An arginine in a loop of the target, a YCII-related domain-containing protein from Actinomycetota, stands out at this site. It shares the loop with a proline, a histidine and a second arginine, next to strands that offer backbone hydrogen bonds.

Target sequence: MATFLLSHHHTAVQCAPMFAAWRGFASPLRHRDALSSCPHGGHGLWWLVEAPDEAAALGQLPECVSRQTEVTRVRPFPIP

The binder is a 122-residue nanobody.

Starting sequence: EVQLVESGGGVVQPGGSLRLSCAASGFSISSYDMYWYRQAAGIERELIASITVKGYIDYVDSVKGRFTISRDNSENTMYLQMNSLRAEDTGLYYCAAQRNTGLLLVPLRLYWGQGTLVTVSS

Computed backbone of the complex, before any changes:
Amino acid sequence: MATFLLSHHHTAVQCAPMFAAWRGFASPLRHRDALSSCPHGGHGLWWLVEAPDEAAALGQLPECVSRQTEVTRVRPFPIP
Amino acid sequence: EVQLVESGGGVVQPGGSLRLSCAASGFSISSYDMYWYRQAAGIERELIASITVKGYIDYVDSVKGRFTISRDNSENTMYLQMNSLRAEDTGLYYCAAQRNTGLLLVPLRLYWGQGTLVTVSS
């Protein structure tokens, strides 16, 4: 198990189709908040998830969302 | 600590029914989103039913109308009523839970049970 940051970005015209893709998709990410820049004029969404690998982390997103999502393995790191 | 224990699995003929239970200890399910997953041989574990703290209930199409997820907060137990069972429903059934928290920079983490086997065969 590892921690992944999922960093999704879409264009303004993709906004409605991207959110619509969640309907009917099975995921534990549904009906929960994500960090989003959309209320501030951006088109980004971010999730922090635990998964065994990158493919499993991305598999929690609908395909059209996952295709525009970067996966970064992360861990807590002390800032001096 | 968080523990989930499934029960109620068994062998049943096609068209039959089973009721699975997921007993939780170490936490109150009233603050958790709860899930049923299943895993057939050679297939990755799949989410099939969910019930959230806010009351959203979702099913995958293959079980919709036949399976019913429910929770009893006073018994700290989640259930899956499975009716009209088919051979393709055979597999290990896992319950899972994640805390419904407002802390957005904490990784979403599923806690898992051990699984209970359901076999649908004549």
């Amino acid at each position: 198990m590892a921690t992944f940051l999922l960093s999704h970005h879409h264009t303004a015209v993709q906004c409605a189709p991207m959110f619509a893709a969640w309907r009917g998709f099975a995921s534990p990410l549904r009906h929960r908040d994500a960090l989003s820049s959309c209320p501030h004029g951006g088109h980004g969404l971010w999730w922090l998830v635990e998964a065994p690998d990158e493919a499993a982390a991305l598999g929690q997103l609908p395909e059209c969302v996952s295709r525009q999502t970067e996966v970064t393995r992360v861990r807590p790191f002390p800032i001096p | 600590e968080v523990q989930l224990v499934e029960s109620g699995g068994g062998v049943v003929q096609p068209g039959g029914s089973l009721r699975l239970s997921c007993a939780a200890s170490g936490f109150s399910i009233s603050s958790y989103d709860m899930y049923w997953y299943r895993q057939a041989a050679g297939i990755e574990r799949e989410l099939i039913a969910s019930i959230t703290v806010k009351g959203y209930i979702d099913y995958v199409d293959s079980v919709k109308g036949r399976f019913t997820i429910s929770r009893d907060n006073s018994e700290n137990t989640m259930y899956l009523q499975m009716n009209s069972l088919r051979a393709e429903d055979t597999g290990l059934y896992y319950c899972a839970a994640q805390r419904n928290t407002g802390l957005l920079l904490v990784p979403l983490r599923l806690y898992w049970g051990q699984g209970t086997l359901v076999t649908v065969s004549s």

Every structure and binding outcome here is computed, with nothing measured. Numbering runs sequentially along each chain rather than by an antibody scheme.

At the start, the binder's CDR1 and CDR2 loops and framework L47 meet target residues between A26 and R32, while CDR3 spans that loop and the strand L48 to E50. Each candidate mutates the parent, the best binder so far.

## Candidate 1: L105I and L108G

In CDR3, L105 grazes target L35 and L48, while L108 rests on target L29 and makes backbone hydrogen bonds with L48 and E50. The pair is predicted to destabilize the complex. No reliable pose emerges; glycine may cost packing and rigidity, but the two mutations cannot be separated.

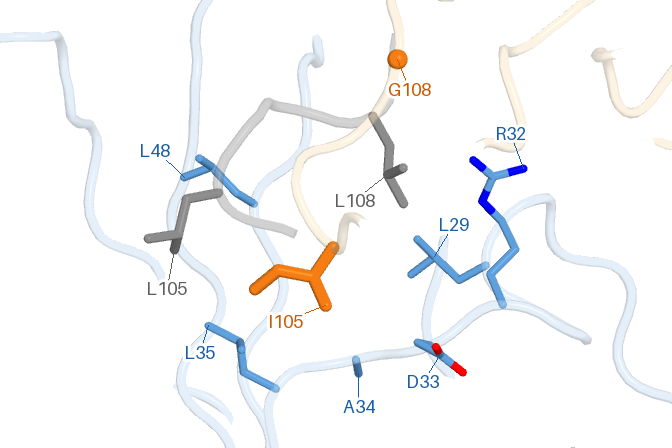
L108G and L105I overlaid on the parent's pose, with old side chains gray, new ones orange, and target residues including L29, L35 and L48 blue. In every panel, a dashed line is a polar contact in that particular model; the text counts only contacts that most of the models share.

## Candidate 2: Y56Q and Q98Y

Y56 in CDR2 lies against target H31; Q98 in CDR3 contacts target R32 and hydrogen-bonds to the P28 backbone. Predicted affinity decreases, and the binder's placement becomes uncertain. Losing one ring, crowding in another, or both could be responsible.

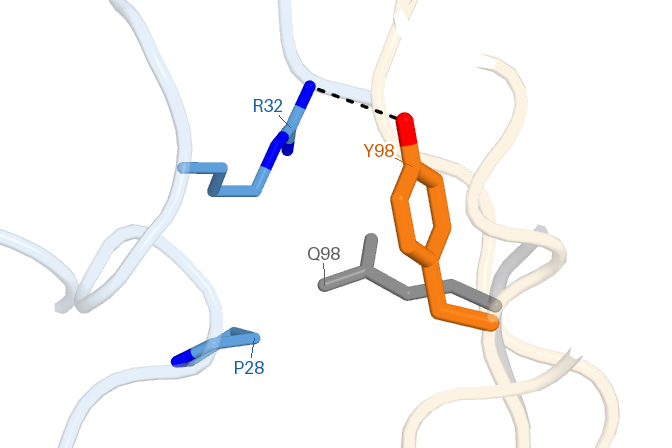
Q98Y beside target P28 and R32.

## Candidate 3: L104V and L108D

These CDR3 leucines both touch the target loop, L104 at D33 and L35, and L108 at L29. The candidate scores below the parent and has no dependable pose. A charge beside target L29 is a plausible penalty, although the shorter valine may contribute.

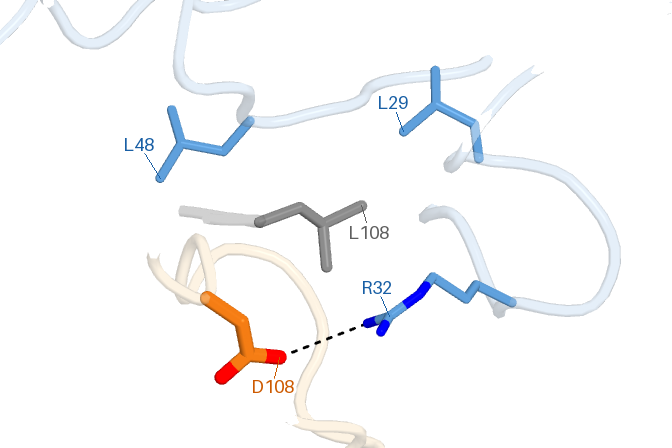
L108D with target L29, R32 and L48.

## Candidate 4: R99E

R99 in CDR3 hydrogen-bonds to target R32 through its backbone. Reversing its charge leaves predicted affinity about the same, so the parent stays. The bond persists, and binder P107 adds contact with target V49. The tolerance probably reflects an interaction that needs no particular side chain.

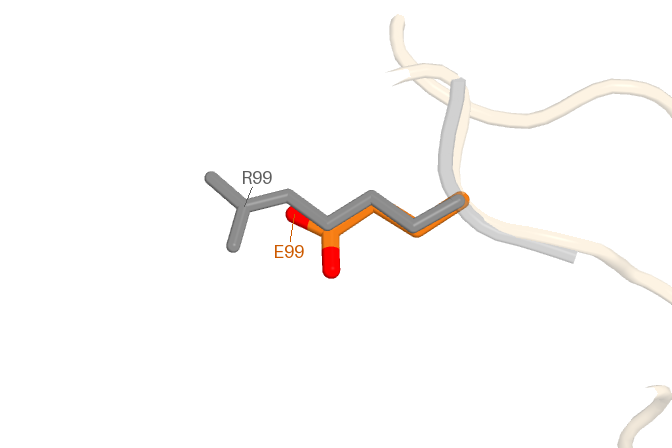
R99E, with no target residue near enough to be drawn.

## Candidate 5: R109D

R109 in CDR3 lies against target E50 and forms a salt bridge with it. Aspartate is predicted to destabilize the complex. The pose is unresolved, but a short acid would likely lose contact with E50 and repel it.

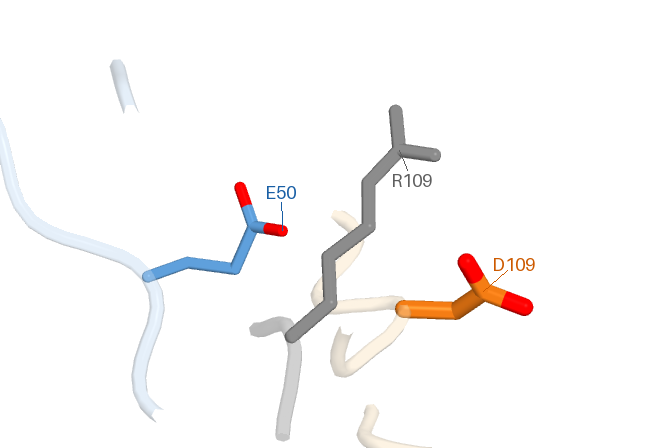
R109D and target E50.

## Candidate 6: R109K

The same arginine, paired with target E50, now becomes lysine. This candidate scores about level with the parent and is not kept. K109 touches E50 without the salt bridge, suggesting that a long, positive side chain suffices.

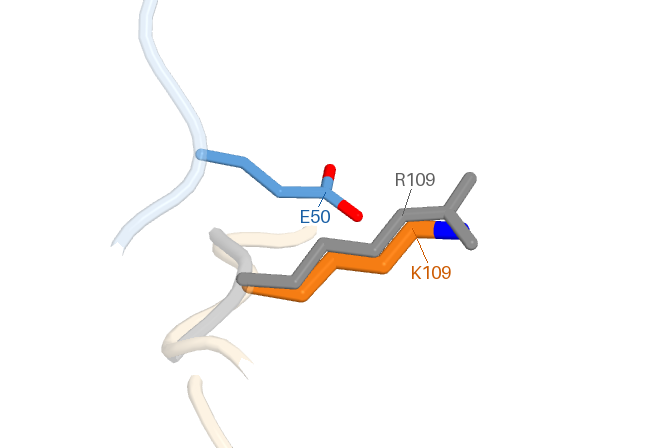
R109K and target E50.

## Candidate 7: Q98F and V106D

Q98 engages target P28 and R32, while V106, also in CDR3, only brushes target L48. Predicted affinity decreases, with no trustworthy pose to inspect. Bulk at 98 or charge near the target leucine might explain it.

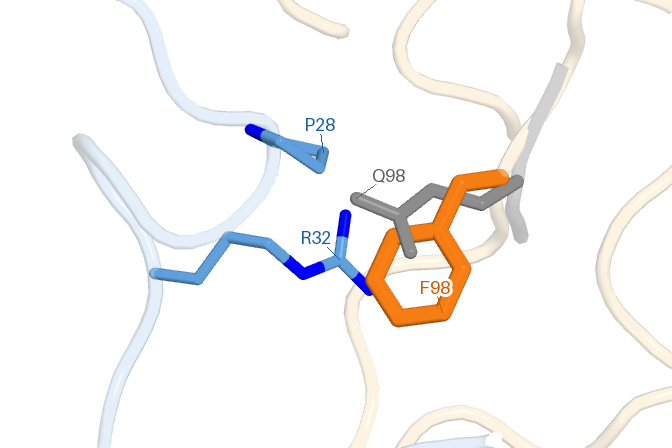
Q98F overlaid on the parent's pose, beside target P28 and R32.

## Candidate 8: Q98N and L103N

Q98, at target P28 and R32, is shortened by one carbon; L103 in CDR3 has no consistent target contact. Predicted affinity increases greatly, and this becomes the parent.

N98 only grazes R32, and N103 still lacks a steady partner. Binder Y35 now hydrogen-bonds to the target P28 backbone and P107 reaches target V49, while R99 loses its bond to R32. A smaller residue at 98 may let the interface settle, and N103 may suit solvent better, but neither mutation is tested alone.

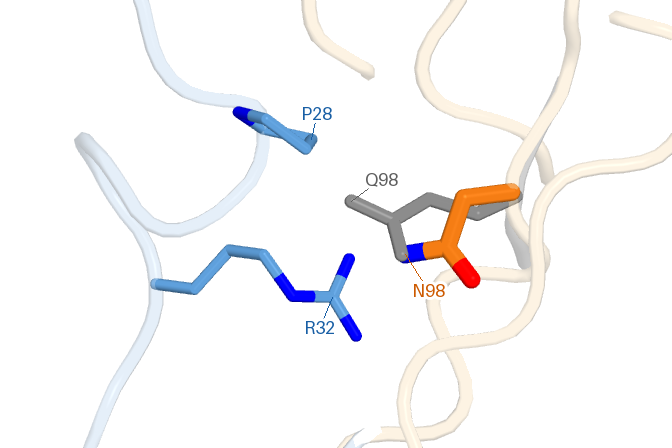
Q98N with target P28 and R32.

## Candidate 9: Y35R and N98P

Y35 in CDR1 rests on target P28 and bonds to its backbone; N98 lightly contacts target R32. The candidate scores far below the new parent and cannot be placed reliably. Arginine removes a ring suited to packing against proline and brings positive charge toward a basic loop, while P98 could distort CDR3. Either may matter.

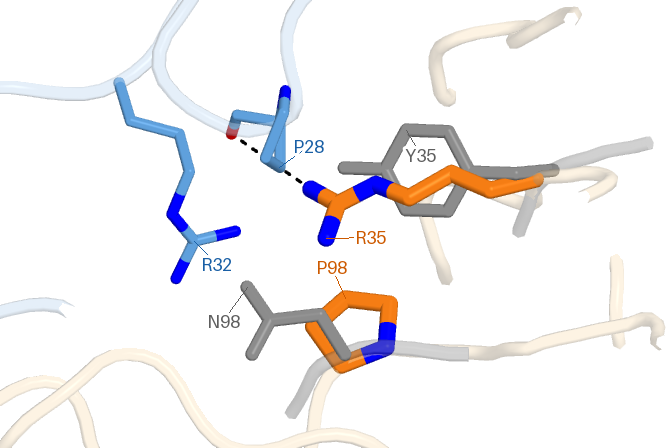
Y35R and N98P near target P28 and R32.

## Candidate 10: I29F and L108T

I29 in CDR1 has no lasting target contact, whereas L108 now touches target P28, L29 and V49. Together the mutations are predicted to destabilize the complex.

F29 stays off the interface. T108 keeps L29 and both backbone bonds but loses P28 and V49, while binder R99 regains its bond to target R32. Reduced hydrophobic packing is the likelier cause, though an indirect effect of F29 remains possible.

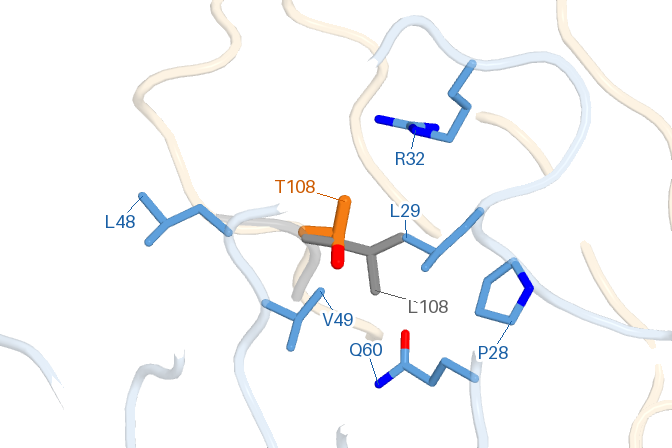
L108T among target P28, L29, R32, L48, V49 and Q60.

## Candidate 11: D58Q

D58 in CDR2 forms a salt bridge with target R30 and a hydrogen bond with H31. Predicted affinity hardly changes, and the parent stays. Q58 hydrogen-bonds to R30, binder L108 gains target R32, and binder T52 leaves H31. The new contacts may offset those lost.

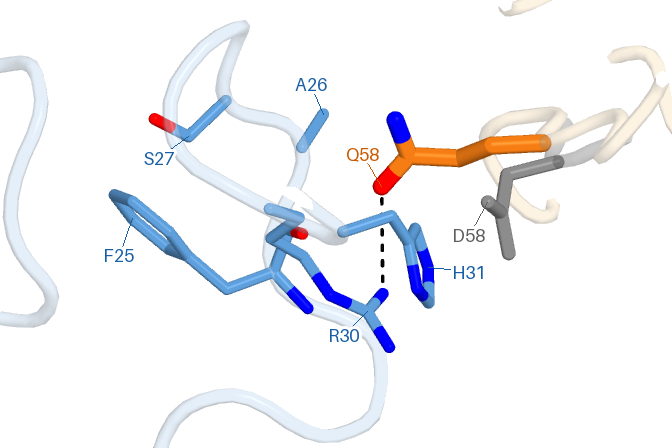
D58Q with target residues including R30 and H31.

## Candidate 12: D58Y and R99D

D58 holds target R30 and H31, while R99 now only skims target R32. This pair scores below the parent. Y58 instead contacts target A26 and bonds to the G24 backbone; D99 still skims R32, which binder L108 now touches. Since an acid at 99 is tolerated in an earlier parent, losing the link to R30 is the more likely cost.

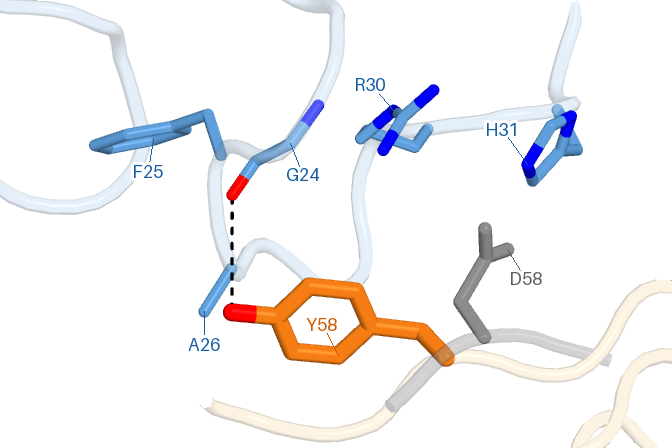
D58Y with target G24, F25, A26, R30 and H31.

## Candidate 13: N100E

N100 in CDR3 makes marginal contact with target R32. Glutamate is predicted to stabilize the complex and is carried forward. E100 has no steady partner; R32 gains packing from binder L108 but loses its salt bridge to binder D33. These contacts do not clearly explain the gain, though longer-range attraction to the basic loop is possible.

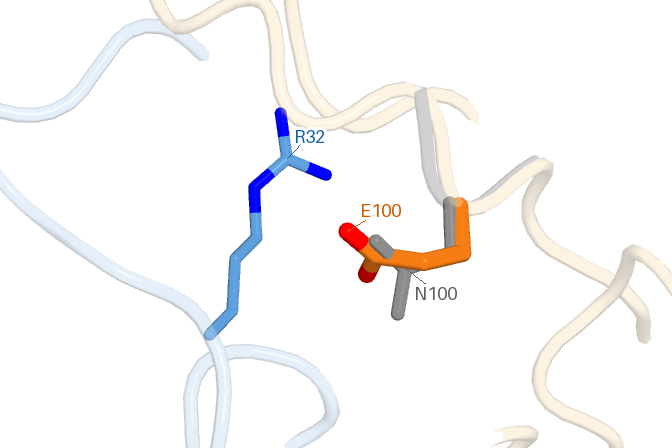
N100E and target R32.

## Candidate 14: Y35V and D58E

Y35 covers target P28, and D58 links target R30 and H31. Predicted affinity decreases sharply, leaving no credible pose. Valine lacks tyrosine's ring and hydroxyl, whereas glutamate keeps the charge at 58 and resembles the tolerated glutamine in size. That points toward Y35V without isolating it.

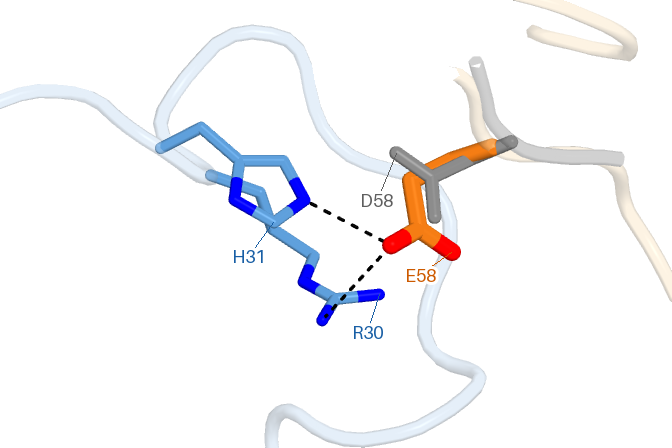
D58E beside target R30 and H31.

## Candidate 15: L104P

L104 lies along target D33, A34 and L35. With proline, the candidate scores above the parent and replaces it. P104 keeps all three contacts, and neighbouring L105 now packs against target L35. Proline's restricted backbone may hold CDR3 in a shape that fits this stretch.

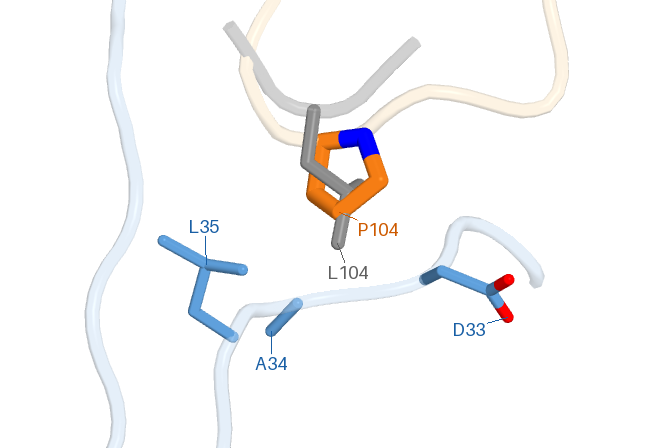
L104P with target D33, A34 and L35.

## Candidate 16: P104F

That proline, touching target D33, A34 and L35, becomes phenylalanine. Predicted affinity decreases, so proline stays. F104 retains only L35, and binder L105 loses its packing there, suggesting that loop shape matters more here than hydrophobic bulk.

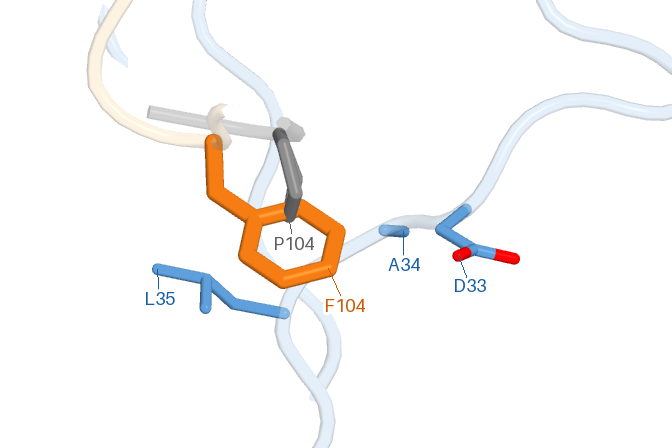
P104F with target D33, A34 and L35.

## The resulting design

Candidate 15 is the best overall. It carries Q98N, N100E, L103N and L104P, scores far above the start, and has a confidently predicted interface.

Final sequence: EVQLVESGGGVVQPGGSLRLSCAASGFSISSYDMYWYRQAAGIERELIASITVKGYIDYVDSVKGRFTISRDNSENTMYLQMNSLRAEDTGLYYCAANRETGNPLVPLRLYWGQGTLVTVSS

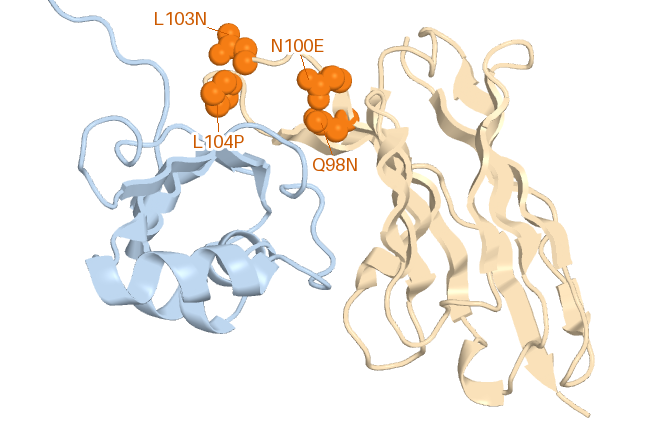
The whole final complex, with the target pale blue, the binder pale orange, and side chains that differ from the start as orange spheres.

The predictions favor a binder whose CDR3 pairs with the backbone of target L48 and E50, with leucine at 108 covering target P28, L29, R32 and V49. Beside it, binder P107 meets target T3, L48 and V49, and arginine or lysine at 109 faces E50. Proline at 104 suits target D33 to L35.

Along the rest of the target loop, they favor binder Y35 and L110 against P28, Y56 against H31, and aspartate or glutamine at 58 reaching R30. Asparagines at 98 and 103 are favored as a pair, and glutamate is favored at 100 despite lacking steady contact.

The predictions disfavor aspartate at 109 and phenylalanine in place of P104. Less certainly, because these mutations come in pairs, they argue against replacing Y35, aromatic residues or proline at 98, tyrosine at 58, and small or polar residues at 108.